Designing a minibinder against a PqqD family protein from Streptomyces

Target sequence: MPLADTRRLRLVGSLHLQPGPEGTAQVVDDRTFTAAHVNTSARILLEALREPRTQEDLQAIFAKAADCSQKETVGPVARLVEELVEYGWVEEVDGEA

Starting binder sequence: MSEEERREAIEAAKIRLRLLEKYKGYASFRIEGGKPYLEIPGVSPFITLIIRPNGGKPESLEELYDYMVEKIEERIRELER

Structure prediction before any mutation:
Amino acid sequence: MPLADTRRLRLVGSLHLQPGPEGTAQVVDDRTFTAAHVNTSARILLEALREPRTQEDLQAIFAKAADCSQKETVGPVARLVEELVEYGWVEEVDGEA
Amino acid sequence: MSEEERREAIEAAKIRLRLLEKYKGYASFRIEGGKPYLEIPGVSPFITLIIRPNGGKPESLEELYDYMVEKIEERIRELER
């Protein structure tokens, strides 16, 4: 597992978010012809990833949205990030241009 | 097709193949609006992944999986000549 705390991640350009009912969303990846349904929590984090974010940033955002402690979000956010990397939906932003 | 476009297409095909291979044991075969797809629950509570074929009319999980793997591998070979 890479050094997640210092890594800045952003959604890849091929990924499109479309609003769904009750704050959910549909995610469409034109590059791979895949789609997903995501719940409200995931939608919030994916929207945040339109800008470069660290895993710690996502933990704070999720904690506020879920009205829970940031400590409680460490596991869920780590799992979500692992899935996003595996699906090819996020890219690391190094020494931004 | 440009070299950059070819590279991106190969990367995309490999990602799709990797997902199919990793998650085939967890996939469900579904048909919606006459269009078949694989539905794969994520390892977290956030995401259910849907993988759709680009063509064909498979009628079972095994047919859809075999079809998609064959088409993706064929595409990769075509792009890598």

All structures and binding effects here are computed, not measured, and may be mistaken.

1. On the binder's third strand, Ile47 rests against target Leu80 and Tyr87, and Leu49 against Tyr87. Does a variant with valine in place of each bind more tightly than the starting design? No, predicted binding is weaker, and no reliable bound structure emerges. Valine may be too short to reach this hydrophobic patch, though either mutation could be responsible.

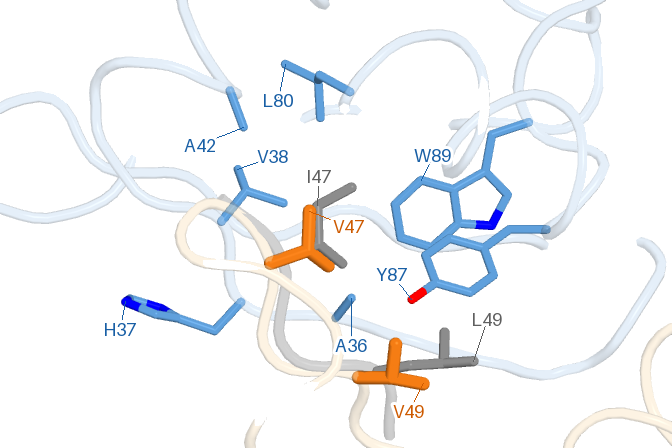
Valines in place of binder Ile47 and Leu49 near target Leu80 and Tyr87, with old side chains gray, new ones orange and target residues blue. Each close-up shows one of several predicted models, with close polar atoms joined by dashes; the text follows the consensus of the predictions, so the two can differ.

2. Would glycine in place of Ala12, which touches target Arg31 from the binder's first helix, make the design bind less well? No, it is expected to bind about as well. Gly12 only grazes target Arg31 and Thr32, while binder Arg16 settles against target Phe33, perhaps offsetting the lost methyl group. The starting design remains the incumbent, the best so far.

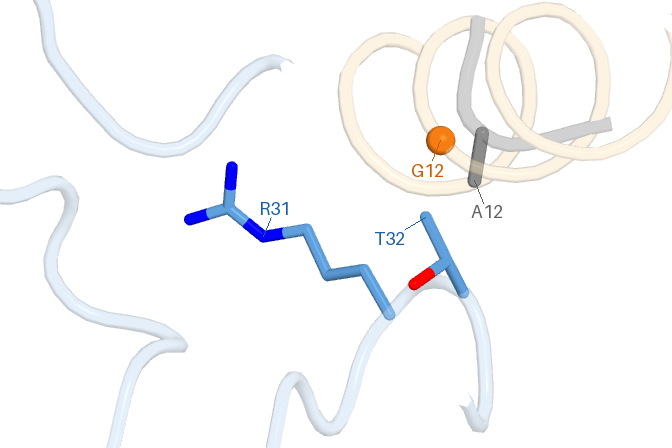
Glycine in place of binder Ala12, beside target Arg31 and Thr32.

3. Is binding worse or better with tyrosine in place of Phe29, on the binder's first strand and without lasting target contact? Neither; the prediction is unchanged. Tyr29 also stays clear of the target, so its hydroxyl presumably has little to offer. The mutation is not kept.

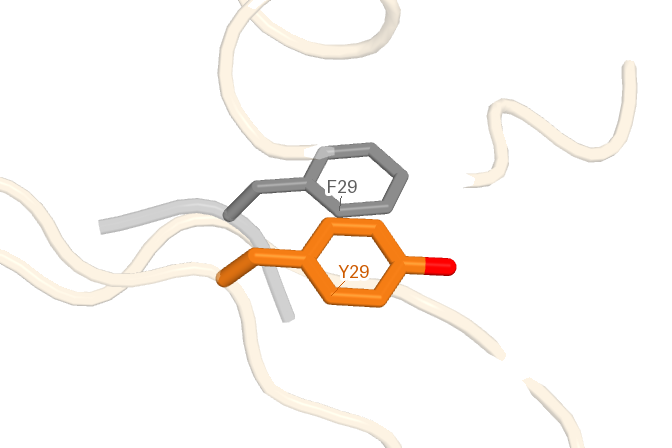
Tyrosine in place of binder Phe29, with no target residue close enough to draw.

4. Binder loop residue Phe46 nestles among target Ser41, Ala42, Phe62, Pro76 and Leu80. Its backbone pairs with target Asn39, as that of binder strand residue Thr48 does with target His37. Is a variant with proline in place of Phe46 and histidine in place of Thr48 predicted to bind more strongly? No, it appears to bind more weakly, and its placement is uncertain. Proline lacks an amide hydrogen and may disrupt the backbone pairing, though histidine could also contribute.

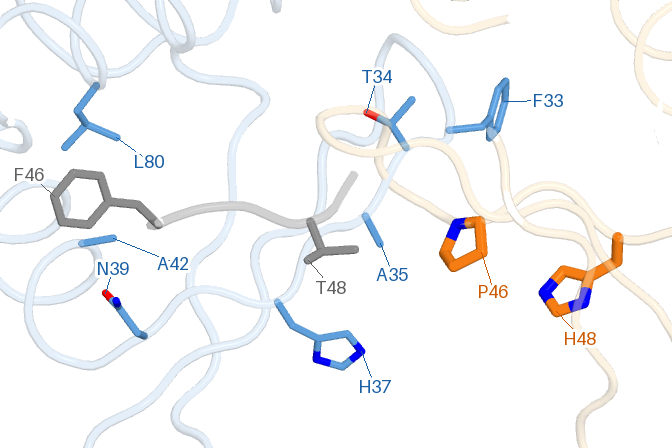
Proline and histidine in place of binder Phe46 and Thr48, overlaid on the incumbent's pose near target His37 and Asn39.

5. What happens to binding with histidine in place of binder Arg16, a first-helix residue skimming target Thr32 and Phe33, and tyrosine in place of Phe46, beside target Leu80? It likely stays put. His16 meets target Thr32 and Thr34. Tyr46 keeps the backbone bond and touches target Asn39, Ser41 and Leu80, while binder Tyr23 loses its packing against target Glu86. Gains and losses may cancel, and the incumbent stays.

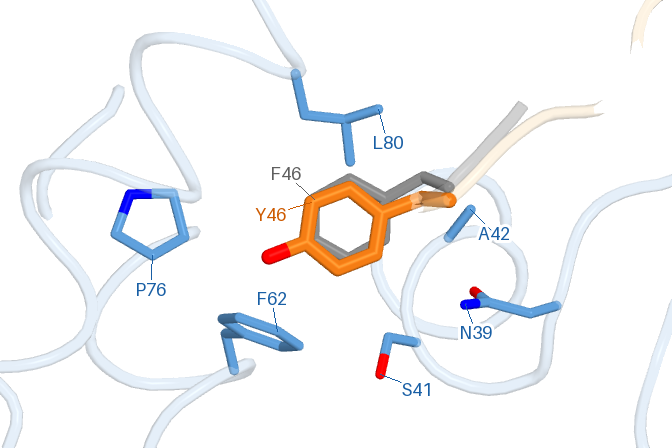
Tyrosine in place of binder Phe46, among target Asn39, Ser41, Phe62 and Leu80.

6. In the binder's first helix, Glu11 has no regular target partner, while Tyr23 leans on and hydrogen-bonds to target Glu86. Is binding tighter with isoleucine in place of Glu11 and histidine in place of Tyr23? No, it is computed to be weaker, with no dependable pose. The shorter histidine might miss Glu86, or the helix might suffer from losing a charge.

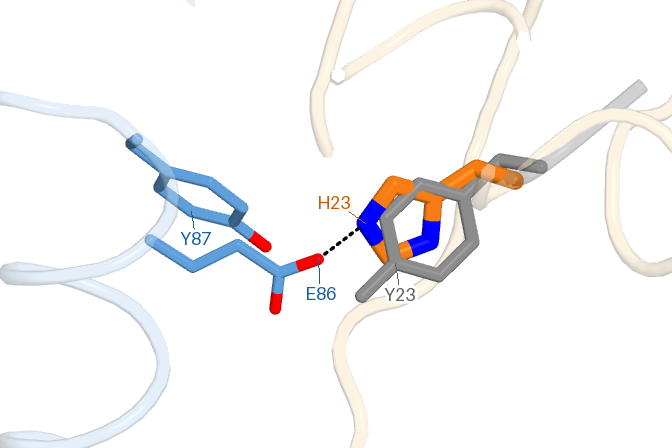
Histidine in place of binder Tyr23, near target Glu86 and Tyr87.

7. Binder Arg16 brushes target Thr32 and Phe33, and the backbone of binder loop residue Pro45 hydrogen-bonds to target Asn39. Would a variant with alanine in place of Arg16 and isoleucine in place of Pro45 bind less well? Yes, less well, by prediction. The complex is too uncertain to show contacts, but losing proline may loosen the loop, and alanine lacks arginine's reach.

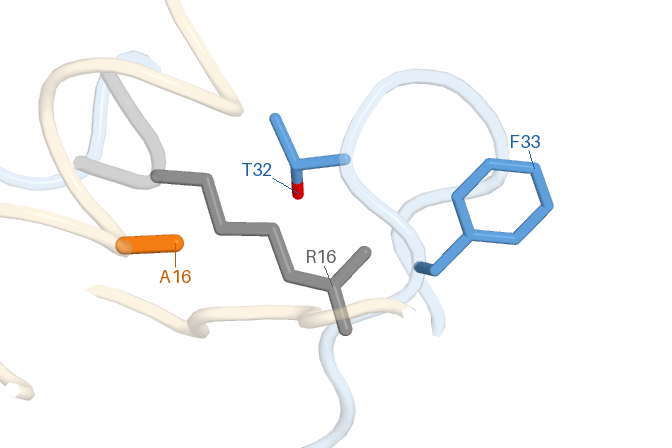
Alanine in place of binder Arg16, overlaid on the incumbent's pose beside target Thr32 and Phe33.

8. Is binding worse or better with asparagine in place of binder Glu11, outside the interface, and valine in place of Leu19, which meets target Glu86 and Tyr87 from the same helix? Neither; modelled binding is unchanged. Asn11 finds no partner, Val19 retains only Tyr87, and binder Ala12 slips off target Arg31. A smaller hydrophobic residue seems tolerable at 19, but neither mutation is kept.

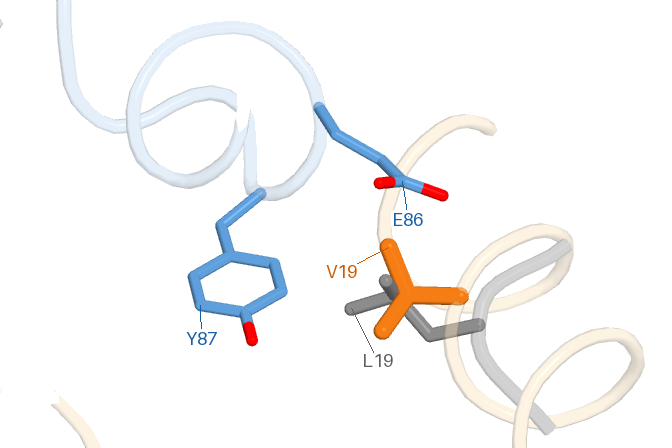
Valine in place of binder Leu19, beside target Glu86 and Tyr87.

9. Binder Arg18, in the first helix, hydrogen-bonds to the backbone of target Glu86. Is a variant with histidine in place of Arg18 predicted to bind more strongly? Yes, it appears to. His18 both hydrogen-bonds to Glu86 and lies against it, suggesting that a compact polar ring fits better than a long, flexible chain. Binder Ala12 and Arg16 also gain contact with target Thr32 and Phe33, respectively. This becomes the incumbent.

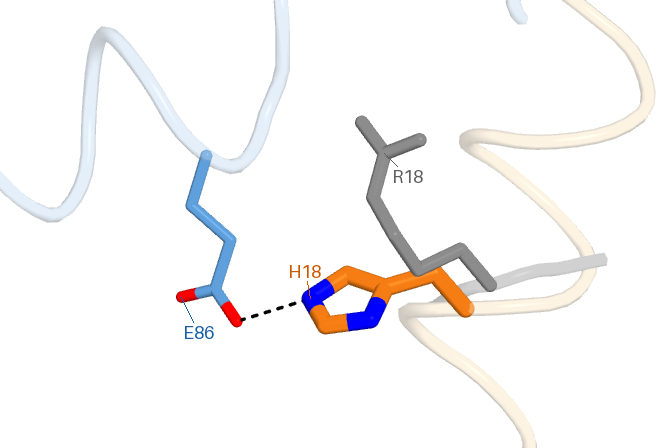
Histidine in place of binder Arg18, beside target Glu86.

10. What happens to binding with glycine in place of binder Ala12, now touching target Arg31 and Thr32, and isoleucine in place of Leu20, on the same helix but off the interface? It likely goes up, and both mutations are kept. Gly12 hardly meets the target, and Ile20 stays clear. Binder Arg16 shifts its hydrogen bond from the backbone of target Thr32 to that of Phe33, and binder Ile47 reaches target Trp89. Glycine alone was neutral in round 2, so Ile20 or the combination may reseat the helix.

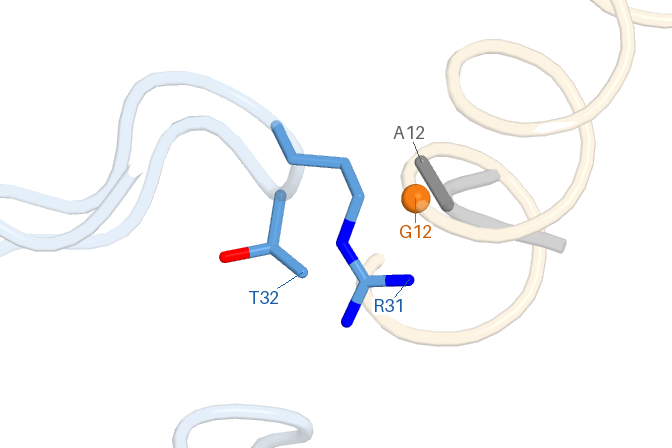
Glycine in place of binder Ala12, near target Arg31 and Thr32.

11. In the binder's first helix, Glu8 forms a salt bridge with target Arg31, and Gly12 skirts target Arg31 and Thr32. Does a variant with tyrosine in place of Glu8 and aspartate in place of Gly12 bind more tightly? No, predicted binding is far weaker, without a trustworthy bound structure. Tyrosine cannot keep the salt bridge, and aspartate may crowd the target loop.

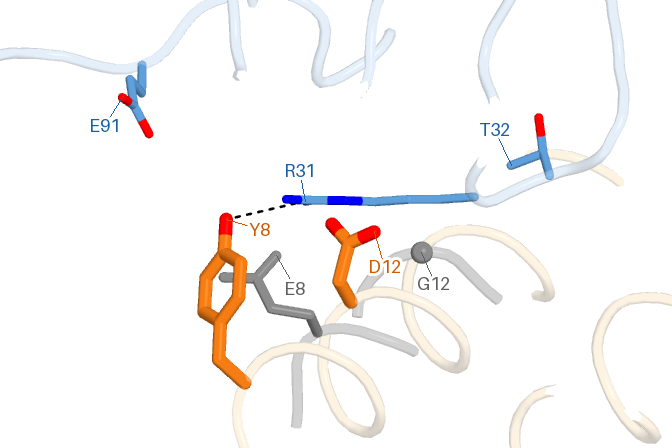
Tyrosine and aspartate in place of binder Glu8 and Gly12, near target Arg31, Thr32 and Glu91.

12. Neither binder Phe29 nor its loop residue Ser60 holds any lasting target contact. Would the design bind less well with tyrosine in place of Phe29 and asparagine in place of Ser60? No, it is expected to bind better, and both mutations carry forward. The new residues also lie off the interface, so contacts do not explain the gain.

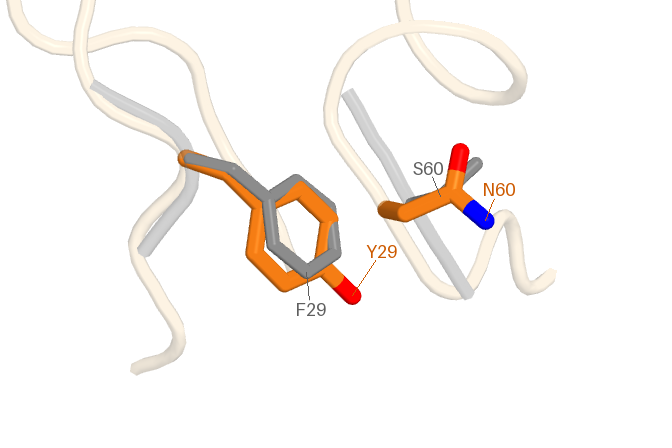
Tyrosine and asparagine in place of binder Phe29 and Ser60, with no target residue nearby.

13. Binder loop residue Pro41 has no steady partner, while Phe46 sits among target Ser41, Ala42, Phe62, Pro76 and Leu80. Is binding worse or better with serine in place of Pro41 and tyrosine in place of Phe46? Far better, as modelled, and both are kept. Tyr46 makes the same contacts as in round 5. The backbone of binder Val43 trades target Glu83 for Arg79, and that of binder Pro45 bonds to target Asn39. Tyrosine brought no gain with a different partner mutation, so serine may help by letting the loop resettle, though it is not tested alone.

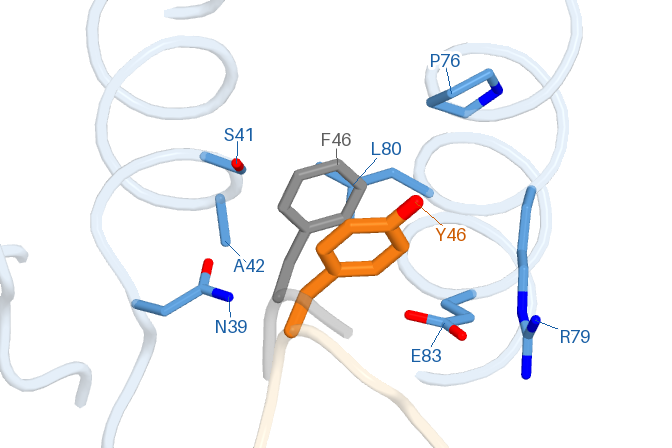
Tyrosine in place of binder Phe46, near target Asn39, Arg79, Leu80 and Glu83.

14. Binder Ile31, on the first strand, is off the interface, and Tyr46 touches target Asn39, Ser41 and Leu80. Is stronger binding predicted with serine in place of Ile31 and phenylalanine in place of Tyr46? No, it appears comparable. Ser31 stays apart, while Phe46 keeps the backbone bond and meets target Ser41, Ala42, Pro76, Arg79 and Leu80. The tyrosine hydroxyl seems dispensable, but the incumbent stands.

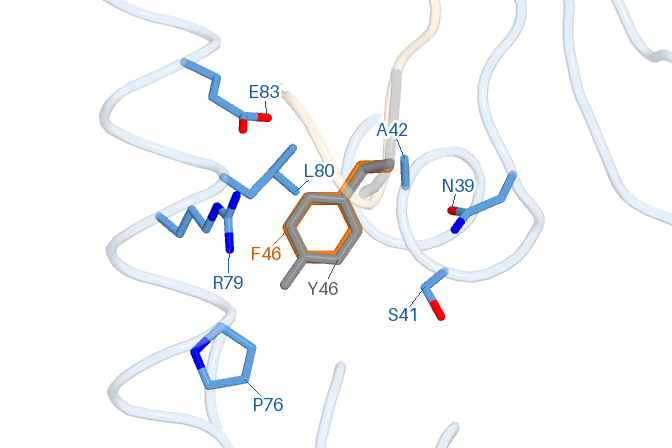
Phenylalanine in place of binder Tyr46, among target Ser41, Ala42, Pro76 and Leu80.

15. What happens to binding with phenylalanine in place of binder His18, hydrogen-bonded to target Glu86, and methionine in place of Tyr46, against target Asn39, Ser41 and Leu80? It likely stays put, and neither mutation is kept. Phe18 touches Glu86 without a hydrogen bond, and Met46 keeps tyrosine's partners while adding target Ala42. Binder Lys22 gains packing against Glu86, and binder Pro45 loses its bond to Asn39. Filling space may matter more than polarity at both positions.

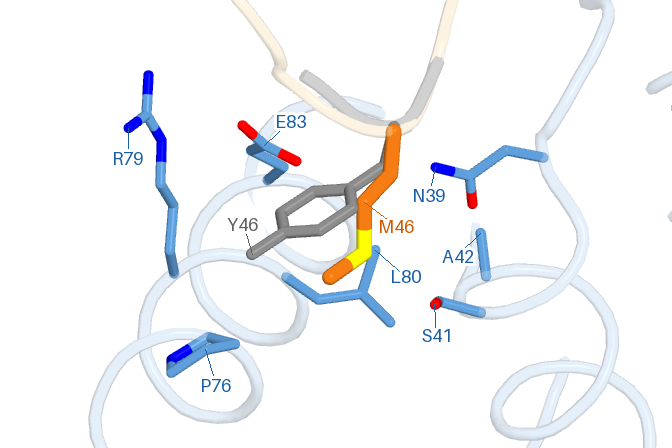
Methionine in place of binder Tyr46, near target Asn39, Ser41, Ala42 and Leu80.

16. Binder Ile15, in the first helix, contacts target Thr32 and Tyr87. Does tryptophan in place of Ile15 give tighter binding? No, computed binding is far weaker. Trp15 keeps those partners, adds target Gly88 and hydrogen-bonds to the Tyr87 backbone. Despite further gains elsewhere, binder His18 and Leu19 lose their packing against target Glu86, and binder Tyr23 its hydrogen bond there. The bulky ring probably nudges the helix out of position.

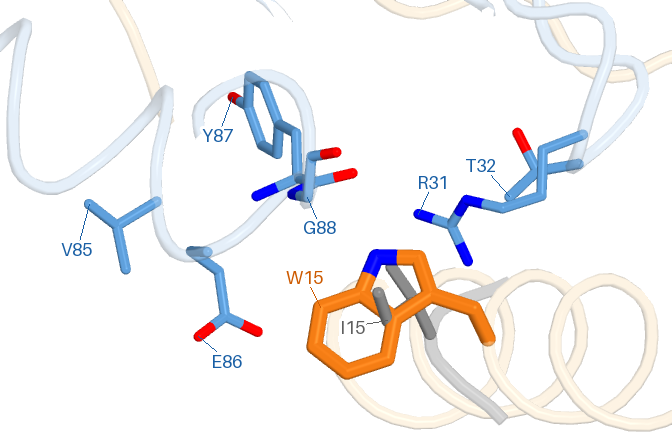
Tryptophan in place of binder Ile15, near target Thr32, Glu86, Tyr87 and Gly88.

17. Binder Glu8 and Lys22 form salt bridges from the first helix to target Arg31 and Glu86, respectively. Would a variant with lysine in place of Glu8 and tyrosine in place of Lys22 bind less well? Yes, far less well, by prediction. Both new residues scarcely reach those partners. Among other shifts, binder Ile15 leaves target Tyr87, and binder Leu19 and Tyr23 lose interactions with Glu86. The bridges probably anchor the helix, and Lys8 may also repel Arg31.

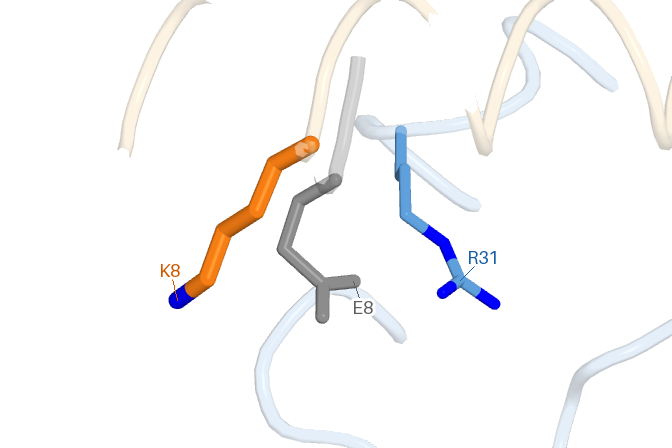
Lysine in place of binder Glu8, beside target Arg31.

18. Is binding worse or better with histidine in place of binder Leu19, which lies across target Glu86 and Tyr87? Far worse, as modelled. His19 retains only Tyr87, binder His18 lets go of Glu86, and binder Tyr23 loses its packing there. Valine also gave up Glu86 in round 8 without evident cost, so histidine's polarity or shape, disturbing its neighbours, is the likelier cause.

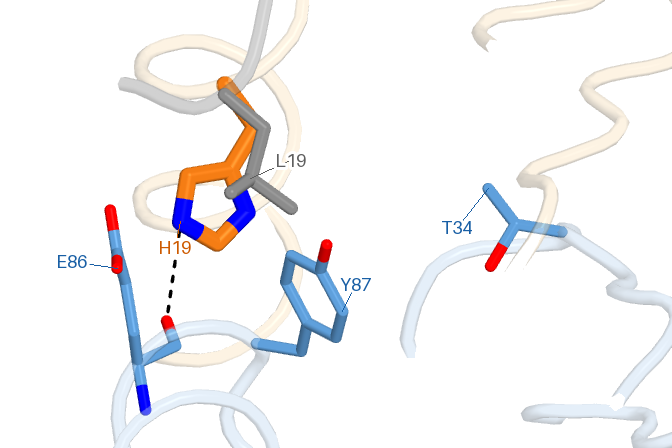
Histidine in place of binder Leu19, near target Thr34, Glu86 and Tyr87.

19. In the binder's first helix, Gly12 grazes target Arg31 and Thr32, and Ala13 just reaches Arg31. Is a variant with methionine in place of Gly12 and leucine in place of Ala13 predicted to bind more strongly? No, it appears to bind much more weakly. Both residues meet target Thr32, Leu13 adds target Phe33, and binder Arg16 bonds to target Thr34 and Tyr87. However, binder Ile15 loses Thr32 and binder His18 loses target Glu86, suggesting that the added bulk displaces the helix.

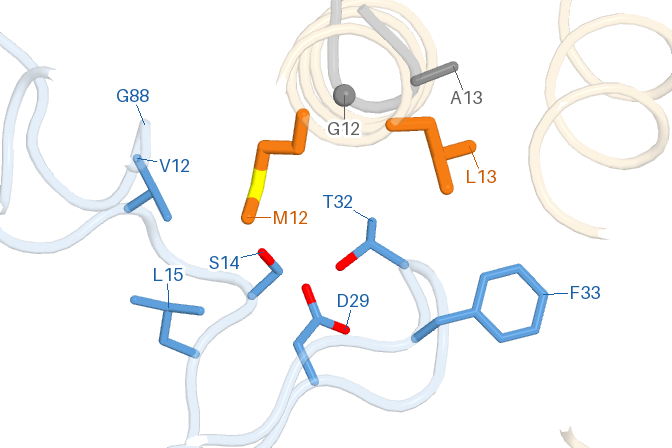
Methionine and leucine in place of binder Gly12 and Ala13, near target Asp29, Thr32 and Phe33.

The best design overall comes from round 13 and is predicted to bind far better than the start. Its mutated residues are Gly12, His18, Ile20, Tyr29, Ser41, Tyr46 and Asn60.

Final binder sequence: MSEEERREAIEGAKIRLHLIEKYKGYASYRIEGGKPYLEISGVSPYITLIIRPNGGKPENLEELYDYMVEKIEERIRELER

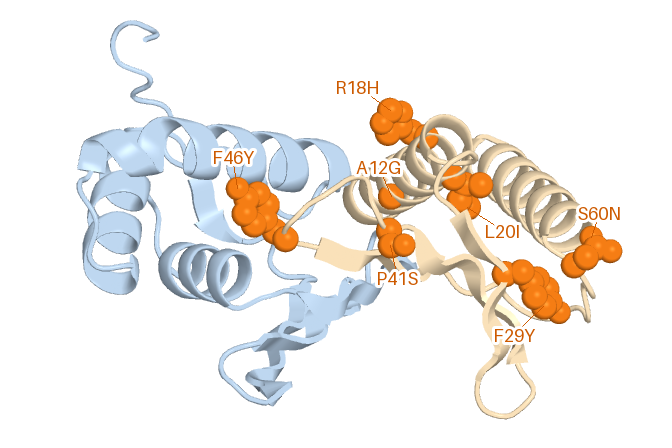
The final complex, with the target pale blue, the binder pale orange and side chains that differ from the start as orange spheres.

The predictions favor a binder whose backbone at positions 46, 48 and 50 pairs with target Asn39, His37 and Ala35. Alongside, sizeable hydrophobic residues like binder Ile47 and Leu49 cover target Leu80, Tyr87 and Trp89. Binder position 46 accepts tyrosine, phenylalanine or methionine, and the best loop combines serine at 41 with proline at 45.

On the binder's first helix, they favor an acid at 8 facing target Arg31, a base at 22 facing target Glu86, and moderate aliphatic side chains at 15 and 19 against target Tyr87. Binder Tyr23 and a ring at 18 complete the grip on Glu86, while positions 12 and 13 are best left small.

The clearest things to avoid in the binder are tryptophan at 15 and histidine at 19. Paired mutations also argue against losing the salt bridges, shortening 47 and 49, or putting proline at 46. Extra contacts do not improve predicted binding here when they cost the helix its fit around target Glu86.